# Antibody mutations at the surface of a cupin domain

The target is a cupin domain-containing protein from the Terrabacteria group.

Target sequence: MGHQVGQQQRLIETPTVRVTRWTLPSGHGTGRHRHEHDYVVVPMTGGTLNVIDASGESTTMQQVAGEPYAGSAGVEHDVVGADSSNVVFIEVELLMR

Starting antibody Fv, numbered sequentially along each chain: VH: QVQLVQSGAEVKKPGSSVKVSCKASGGSFRNYLYSWVRQAPGQGLEWMGWINLQYRSANYAQKFQGRVIITADESSNTAYMELNSLKSEDTAVYYCAKKDLYDDDDDDDKKYKLKIIWGQGTMVTVSS VL: DIVLTQTPLSLPVSLGDQASISCRSSQSLLNDYGYNMLHWYLQKPGQSPKLLIYKASDRASGVPDRFSGSGSGTDFTLKISRVEAEDLGVYFCSQVLSETQRTFGAGTKLELK

Computed backbone of the complex, before any changes:
């Protein structure tokens, strides 16, 4: 059930910020996960993703390289590559203590 | 508690456009999906499209491609639906609906509950 | 297109009756995660629709447990174990499998007598 998991690489981790690179080949996802913190996504390649939320509903989204977007703590989804090329993005989590 | 309040009824001529507003209050406007659904008098429900504010993207039902534009203004917490080239068969009540996924503080299992909050509806009458 | 066929279109009942409404889909509504992407709504006269059941069987918040949903794939049922006056109205099934075409059944009117 679900999709194969893509590659994640932790780039930065401090008490206040956590930065991860995701590389998603077509059909590979982040895995279903819930964000514990507010976050920012910075698309590196751009490309097409399918986003499956906690209700199981799917949305196609287009990332544009260099155009960031934000997300809130509490969001639960699986993000799946849906492009002919790998989709690469940076996820910056804003950690609060 | 999120509430959705829509703009008032409109009477339009064929060939014109209508823009219906849907103002959200009582919650975060960002990171929510807003759908537009219409209902002709005495008829069933017809989905028109949605906007995802997190990804700044909109998707439209094929029937409305090229005629509908769904947008949002984060500063006013308002979603909009604009329908162009109106015809008499576009006479309907237009609803906005907001999808909300929340965690009910249940720690036995990891599950979110779905809530869909609807606006009160906006009657749009197109008469020639 | 995914077509949803509801039966019956009209369901006369007495208060206290059990009611059963069917929704048949032209194709399977199972997604890649094994969820049945079918919802049930009630629209009371003069009101906006209200979500009752999502993912075929999950009860939405605030919905009494006399409402239950069942079924998988193409065949789904909404059951009301004991109809109350507040349950009268039109029931719609809705599929949310297709991201660009979400469809509703034609509705089932639950009415007295």
């Amino acid at each position: 059930m679900g999709h194969q998991v893509g590659q994640q690489q932790r780039l930065i981790e401090t008490p206040t910020v956590r930065v991860t690179r995701w590389t998603l080949p077509s059909g590979h996802g982040t895995g279903r996960h819930r964000h514990e913190h507010d976050y920012v996504v910075v698309p590196m390649t751009g490309g097409t993703l399918n986003v499956i939320d906690a209700s199981g509903e799917s949305t196609t989204m287009q990332q544009v390289a260099g155009e960031p977007y934000a997300g809130s703590a509490g969001v639960e989804h699986d993000v799946v590559g849906a492009d002919s090329s790998n989709v690469v993005f940076i996820e910056v989590e804003l950690l609060m203590r | 508690q999120v509430q959705l309040v829509q703009s008032g009824a409109e009477v339009k001529k064929p060939g014109s456009s209508v823009k219906v507003s849907c103002k959200a209050s009582g919650g975060s406007f960002r990171n929510y999906l807003y759908s537009w659904v219409r209902q002709a008098p005495g008829q069933g429900l017809e989905w028109m499209g949605w906007i995802n504010l997190q990804y700044r993207s909109a998707n439209y039902a094929q029937k409305f491609q090229g005629r509908v534009i769904i947008t949002a203004d984060e500063s006013s917490n308002t979603a909009y639906m604009e329908l162009n080239s109106l015809k008499s068969e576009d006479t309907a009540v237009y609803y906005c609906a907001k999808k909300d996924l929340y965690d009910d503080d249940d720690d036995d299992d990891k599950k979110y509950k779905l809530k869909i909050i609807w606006g009160q509806g906006t009657m749009v009458t197109v008469s020639s | 297109d995914i077509v949803l066929t509801q039966t019956p279109l009209s369901l006369p009942v007495s208060l206290g009756d059990q009611a059963s409404i069917s929704c048949r889909s032209s194709q399977s509504l199972l997604n890649d995660y094994g969820y049945n992407m079918l919802h049930w709504y009630l629209q009371k006269p003069g009101q906006s629709p209200k979500l009752l059941i999502y993912k075929a069987s999950d009860r939405a918040s605030g919905v009494p447990d006399r409402f239950s949903g069942s079924g998988s794939g193409t065949d789904f049922t909404l059951k009301i174990s004991r109809v109350e006056a507040e349950d009268l109205g039109v029931y719609f099934c809705s599929q949310v499998l297709s991201e660009t075409q979400r469809t509703f059944g034609a509705g089932t009117k639950l009415e007295l007598k």

All structures and effects on binding described here are computed predictions, and none has been tested by experiment.

## The acidic patch and the R34 edge

The first design combines heavy-chain N59→T and K99→D with light-chain V96→Y, and ranks far lower than the starting antibody, which remains the baseline. K99 forms salt bridges with target D53 and E57 and a hydrogen bond with S55. Aspartate puts a negative charge beside those same acids. Repulsion is the likely problem, although the other mutations may contribute.

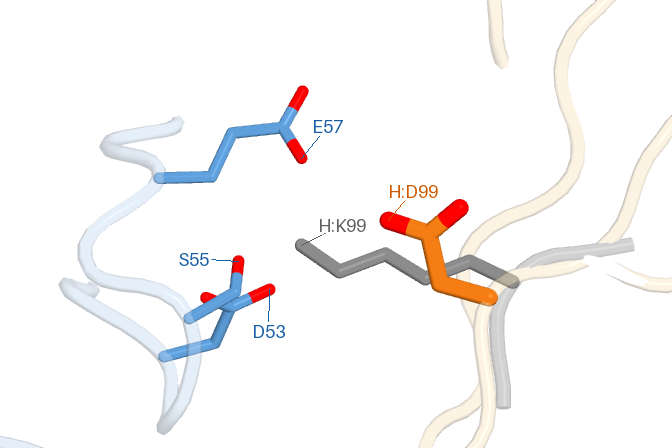
Heavy-chain K99→D beside target D53, S55 and E57, with the old side chain gray, the new one orange and target residues blue. Each close-up shows one of several predicted models, with close polar atoms joined by dashes; the description keeps to bonds found in a majority of the models.

Heavy-chain Y32→H, D103→Y and Y112→W with light-chain E99→A rank higher, and all four enter the baseline. W112 keeps the packing against target A54 and E76, and hydrogen-bonds to E76 instead of R34 and G74. A99 lies against target N50, S58 and T59, bonding backbone to backbone with T60. Y103 gives up a salt bridge to target R34, and neither it nor H32 makes lasting contact. No single mutation can take the credit.

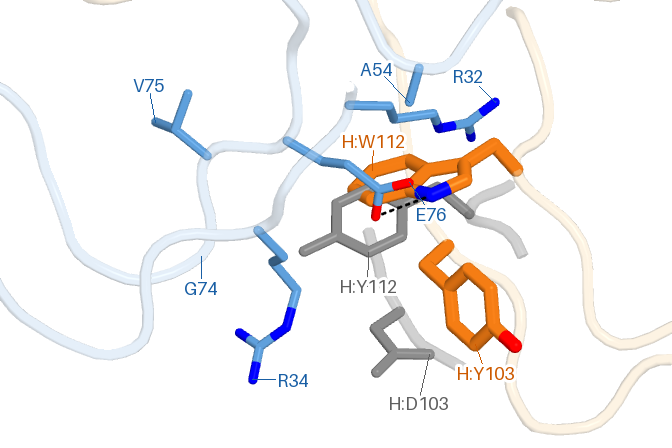
Heavy-chain Y112→W and D103→Y near target R34, A54, G74 and E76.

## Along the E57–T60 strand

With heavy-chain N31→D and D109→K and light-chain A99→S, the design ranks lower. Serine hydrogen-bonds to target T60 but loses alanine's packing on N50 and S58, while neither new heavy-chain residue engages the target. Heavy-chain N52 and Y55 also lose their hydrogen bonds to target T59 and H77, which may explain the drop.

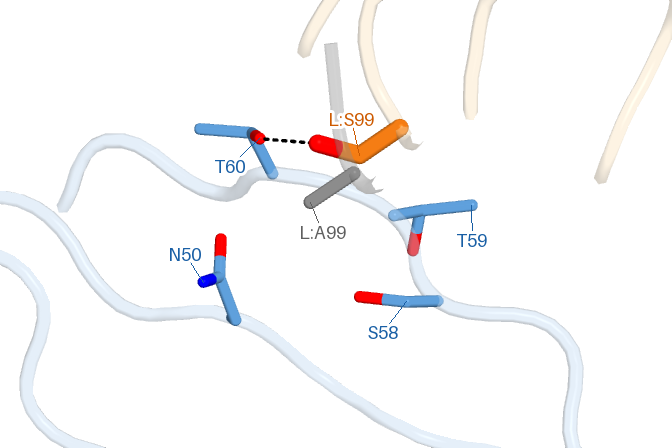
Light-chain A99→S beside target N50, S58, T59 and T60.

Light-chain R102→H alone ranks higher and is carried forward. Arginine forms a salt bridge with target E57 and bonds to the S58 backbone, whereas histidine has no stable partner. Elsewhere, heavy-chain N59 gains a bond to the target T60 backbone, and packing shifts along the strand. Removing the long arginine may let its neighbors settle better, but the direct contacts do not explain the gain.

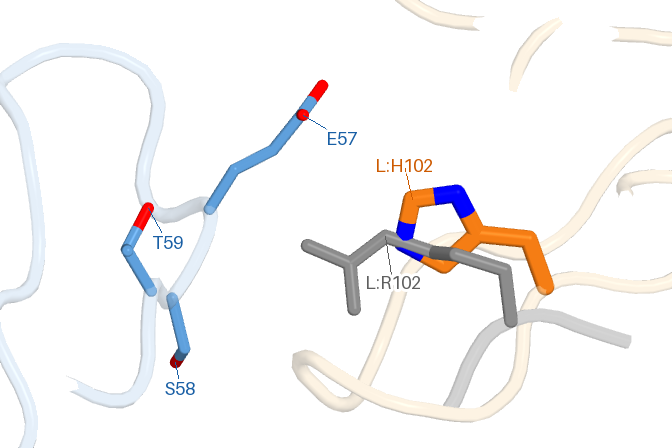
Light-chain R102→H near target E57, S58 and T59.

## The heavy-chain loops and their surroundings

Heavy-chain D108→G leaves the ranking about the same and is not kept. Neither residue makes sustained contact with the target.

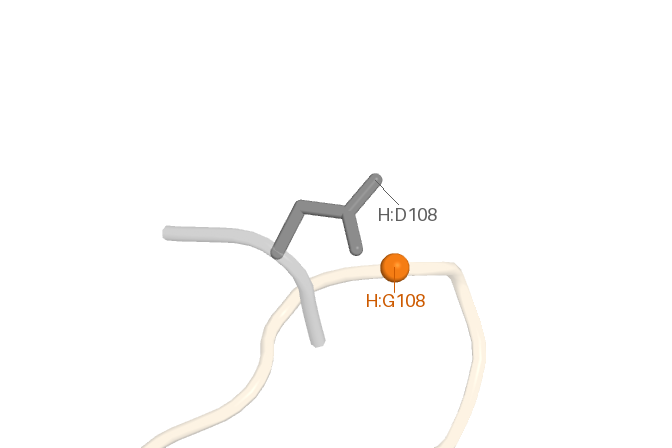
Heavy-chain D108→G, with no target residue close enough to draw.

Heavy-chain N31→Y and L101→F, together with light-chain Y35→R and L97→V, rank far lower. Y35 packs against target R32, S55 and G56 and hydrogen-bonds to R32; its replacement brings two positive charges together, a plausible penalty. F101 covers target D53–S55 as leucine does, Y31 rests against target S72, and V97 still only grazes target S58. Heavy-chain W112 also loses its packing on target E76.

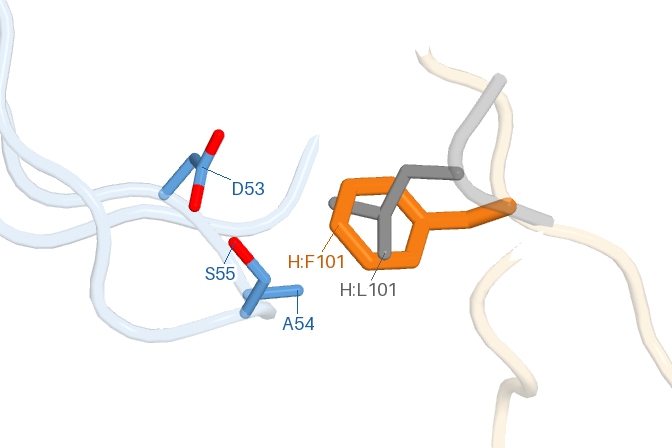
Heavy-chain L101→F against target D53, A54 and S55.

A design with heavy-chain L33→P and N52→A and light-chain L97→F ranks far lower than the baseline. Alanine cannot supply N52's side-chain hydrogen bond to target T59, and the other two positions lose their faint contacts. Proline may also distort its loop, so the cause cannot be pinned to one site.

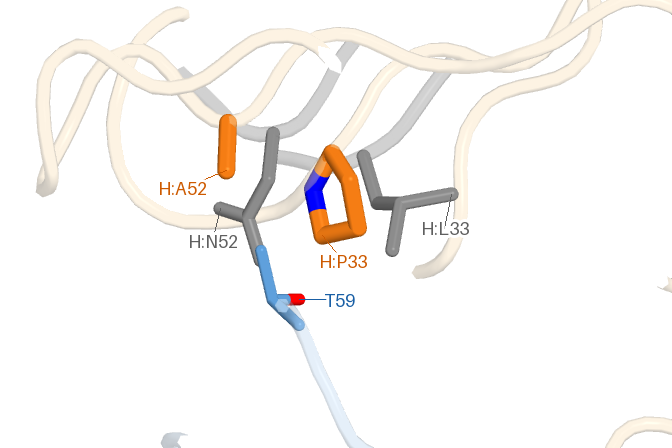
Heavy-chain N52→A and L33→P beside target T59.

Reverting heavy-chain H32→Y and W112→Y and light-chain A99→E lowers the ranking. Y112 recovers its hydrogen bonds to target R34 and G74, and E99 bonds to target T60. However, the bond to target E76 disappears, as does that between heavy-chain N52 and target T59. The baseline's trio is preferred as a set, despite the polar contacts the original residues offer.

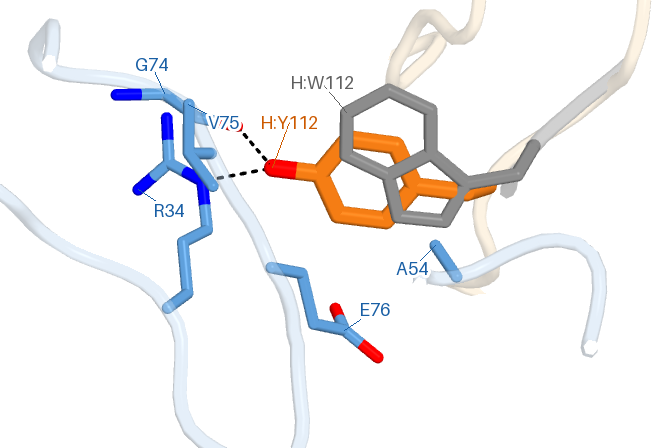
Heavy-chain W112→Y among target R34, A54, G74 and E76.

## The rim of the interface

Light-chain G34→D ranks about level with the baseline, which stays as it is. Glycine has no lasting contact, and aspartate only brushes target M1.

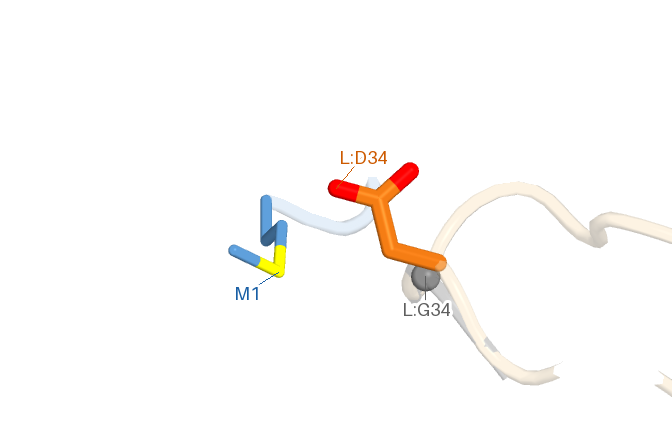
Light-chain G34→D near target M1.

Heavy-chain D109→K by itself makes little difference to the ranking and is set aside. Neither side chain engages the target. This suggests that the earlier design containing it suffers from heavy-chain N31→D, light-chain A99→S or the combination.

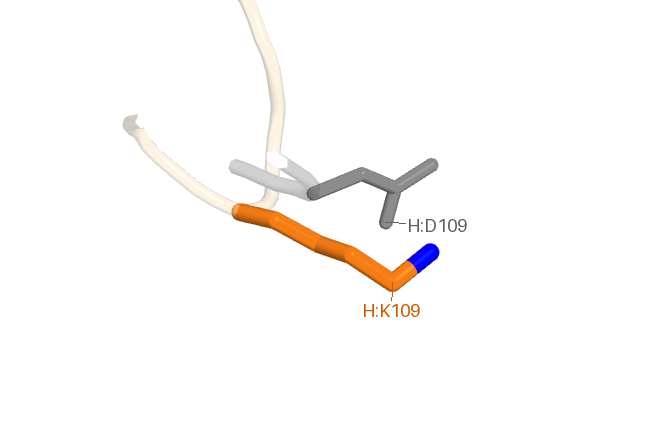
Heavy-chain D109→K, with no target residue within drawing range.

## Around G56 and E57

Heavy-chain D104→E with light-chain V96→S and S98→T ranks higher and becomes the baseline. Valine only packs against target E57, while serine adds a hydrogen bond, as suits a small hydroxyl beside a carboxylate. Positions 104 and 98 lack steady contacts before and after, making serine the likeliest contributor, though it is not tested alone. Elsewhere, heavy-chain N31 gains a bond to target S72, and light-chain H39 loses one to target E57.

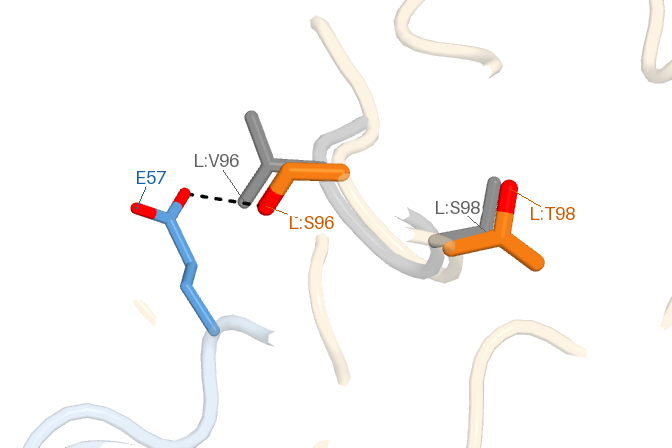
Light-chain V96→S and S98→T near target E57.

Combining heavy-chain K99→V with light-chain Y33→L, Y35→R and A99→P sends the ranking far lower. The antibody cannot be placed reliably, so its new contacts are unknown. The mutations remove the lysine that pairs with target D53 and E57, the Y33 ring that lies against target G2, H3, I52 and D78, and the Y35 ring over target S55 and G56. Together, those losses probably leave too little anchorage.

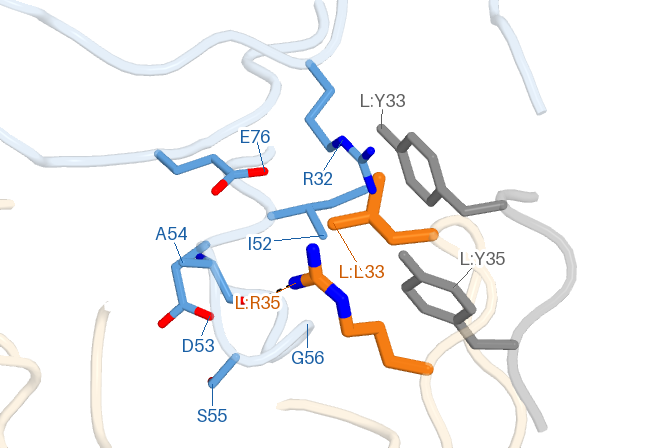
Light-chain Y33→L and Y35→R, shown with target R32, I52–G56 and E76.

The single light-chain mutation M37→Y ranks far lower, also without a dependable binding pose. Methionine fits against target G56 and E57. A rigid, bulkier ring may not fit the space that this flexible side chain occupies.

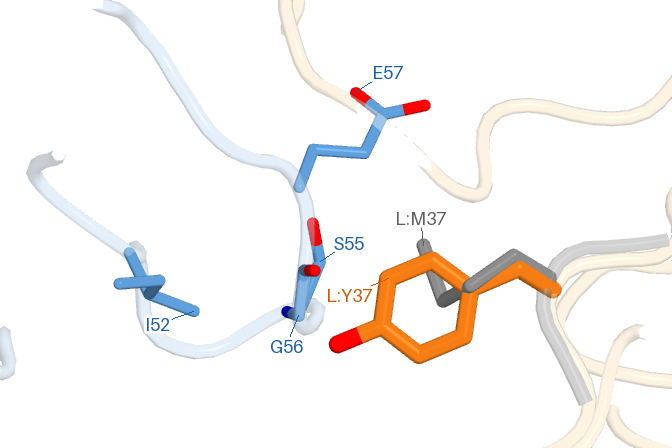
Light-chain M37→Y laid onto the baseline's pose, beside target I52, S55, G56 and E57.

## Near E76, S72 and the A54–S55 turn

Heavy-chain W112→D with light-chain S96→I and A99→S ranks far lower. Aspartate gains a salt bridge to target R34 but sits close to E76, replacing ring packing and a hydrogen bond with probable repulsion. Isoleucine loses the hydrogen bond to target E57, and S99 again trades packing on target S58 for a bond to T60. Any of these could contribute.

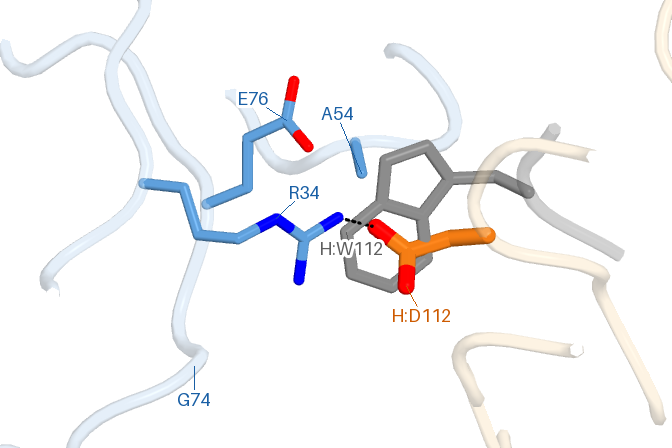
Heavy-chain W112→D among target R34, A54, G74 and E76.

With heavy-chain N31→Y alone, the ranking is essentially unchanged, and asparagine stays. Its hydrogen bond to target S72 gives way to glancing contacts with A70 and S72. That bond looks dispensable, and the earlier large drop involving N31→Y probably arises from the accompanying mutations.

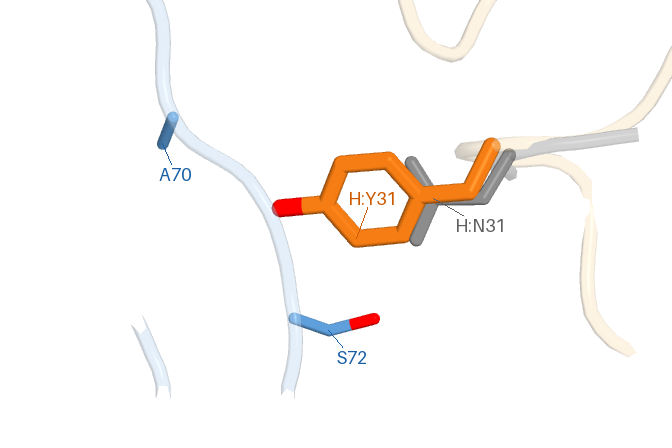
Heavy-chain N31→Y near target A70 and S72.

Heavy-chain L101→D plus light-chain Y35→Q and S96→A ranks lower. Aspartate abandons leucine's packing on target D53–S55, glutamine only skims the turn that tyrosine covers, and alanine loses the hydrogen bond to target E57. Heavy-chain W112 also lets go of target E76. A looser fit around the turn is a reasonable explanation.

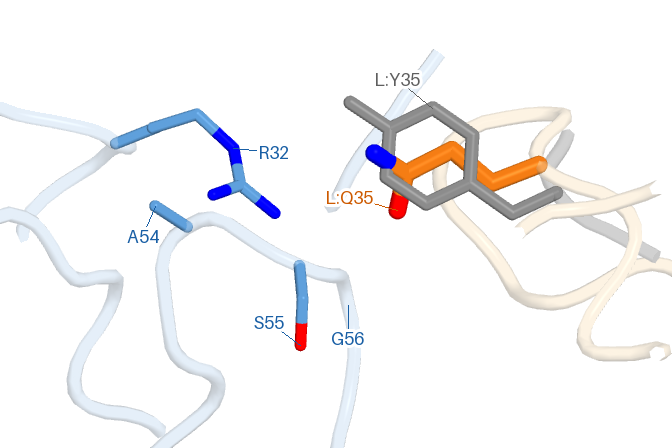
Light-chain Y35→Q beside target R32, A54, S55 and G56.

## The V51, M61 and H77 patch

A design carrying heavy-chain L33→M, Y55→R and S57→M and light-chain Y35→M ranks far lower. Y55 nestles against target V51, M61 and H77 and hydrogen-bonds to H77. Arginine makes only marginal contacts, probably because its charge suits this largely nonpolar patch poorly. M33 packs against target T59 and M57 against target M61 and Q62, but M35 retains only target G56, and heavy-chain N52 loses its hold on target T59.

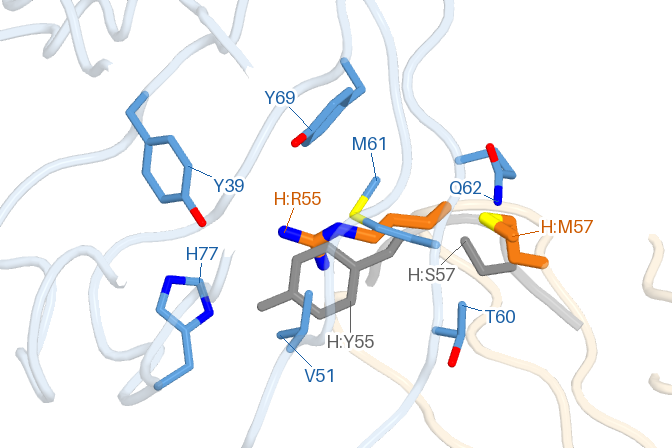
Heavy-chain Y55→R and S57→M near target Y39, V51, M61, Q62, Y69 and H77.

## The whole interface

The best design carries heavy-chain Y32→H, D103→Y, D104→E and Y112→W with light-chain V96→S, S98→T, E99→A and R102→H. It ranks far higher than the start, and its interface is predicted with confidence.

Final sequence: VH: QVQLVQSGAEVKKPGSSVKVSCKASGGSFRNHLYSWVRQAPGQGLEWMGWINLQYRSANYAQKFQGRVIITADESSNTAYMELNSLKSEDTAVYYCAKKDLYYEDDDDDKKWKLKIIWGQGTMVTVSS VL: DIVLTQTPLSLPVSLGDQASISCRSSQSLLNDYGYNMLHWYLQKPGQSPKLLIYKASDRASGVPDRFSGSGSGTDFTLKISRVEAEDLGVYFCSQSLTATQHTFGAGTKLELK

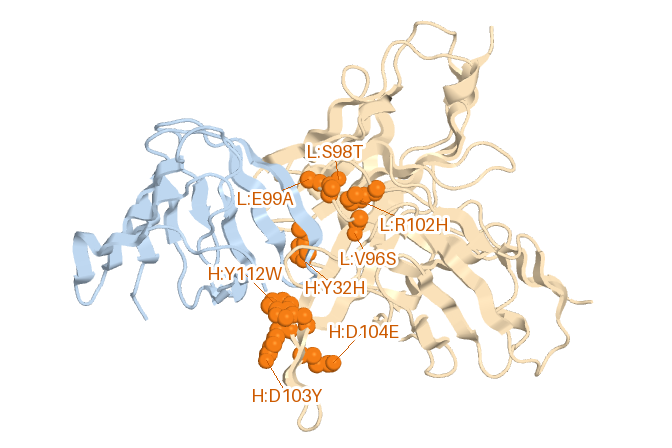
The final complex, with the target pale blue, the antibody pale orange and side chains that differ from the start as orange spheres.

The predictions favor a binder that wraps the target's D53–T60 stretch. On the heavy chain, that means positive K99 facing target D53 and E57, nonpolar L101 over the turn, and the N52 and N59 amides bonding to target T59 and T60. Aromatic residues flank this center: heavy-chain Y55 on target V51, M61 and H77, heavy-chain W112 on target A54 and E76, and light-chain Y33 on target I52 and D78.

On the light chain, the models also prefer aromatic Y35 and flexible M37 around target G56, a small hydroxyl at position 96, alanine at 99, and histidine over arginine at 102. Of all these preferences, only those at light-chain 37 and 102 rest on single mutations.

The predictions argue against acids facing target D53, E57 or E76, positive charge beside target R32 or in the V51 and M61 patch, and a bulky ring at light-chain 37. The isolated mutations at heavy-chain 31, 108 and 109 and light-chain 34 barely alter predicted binding.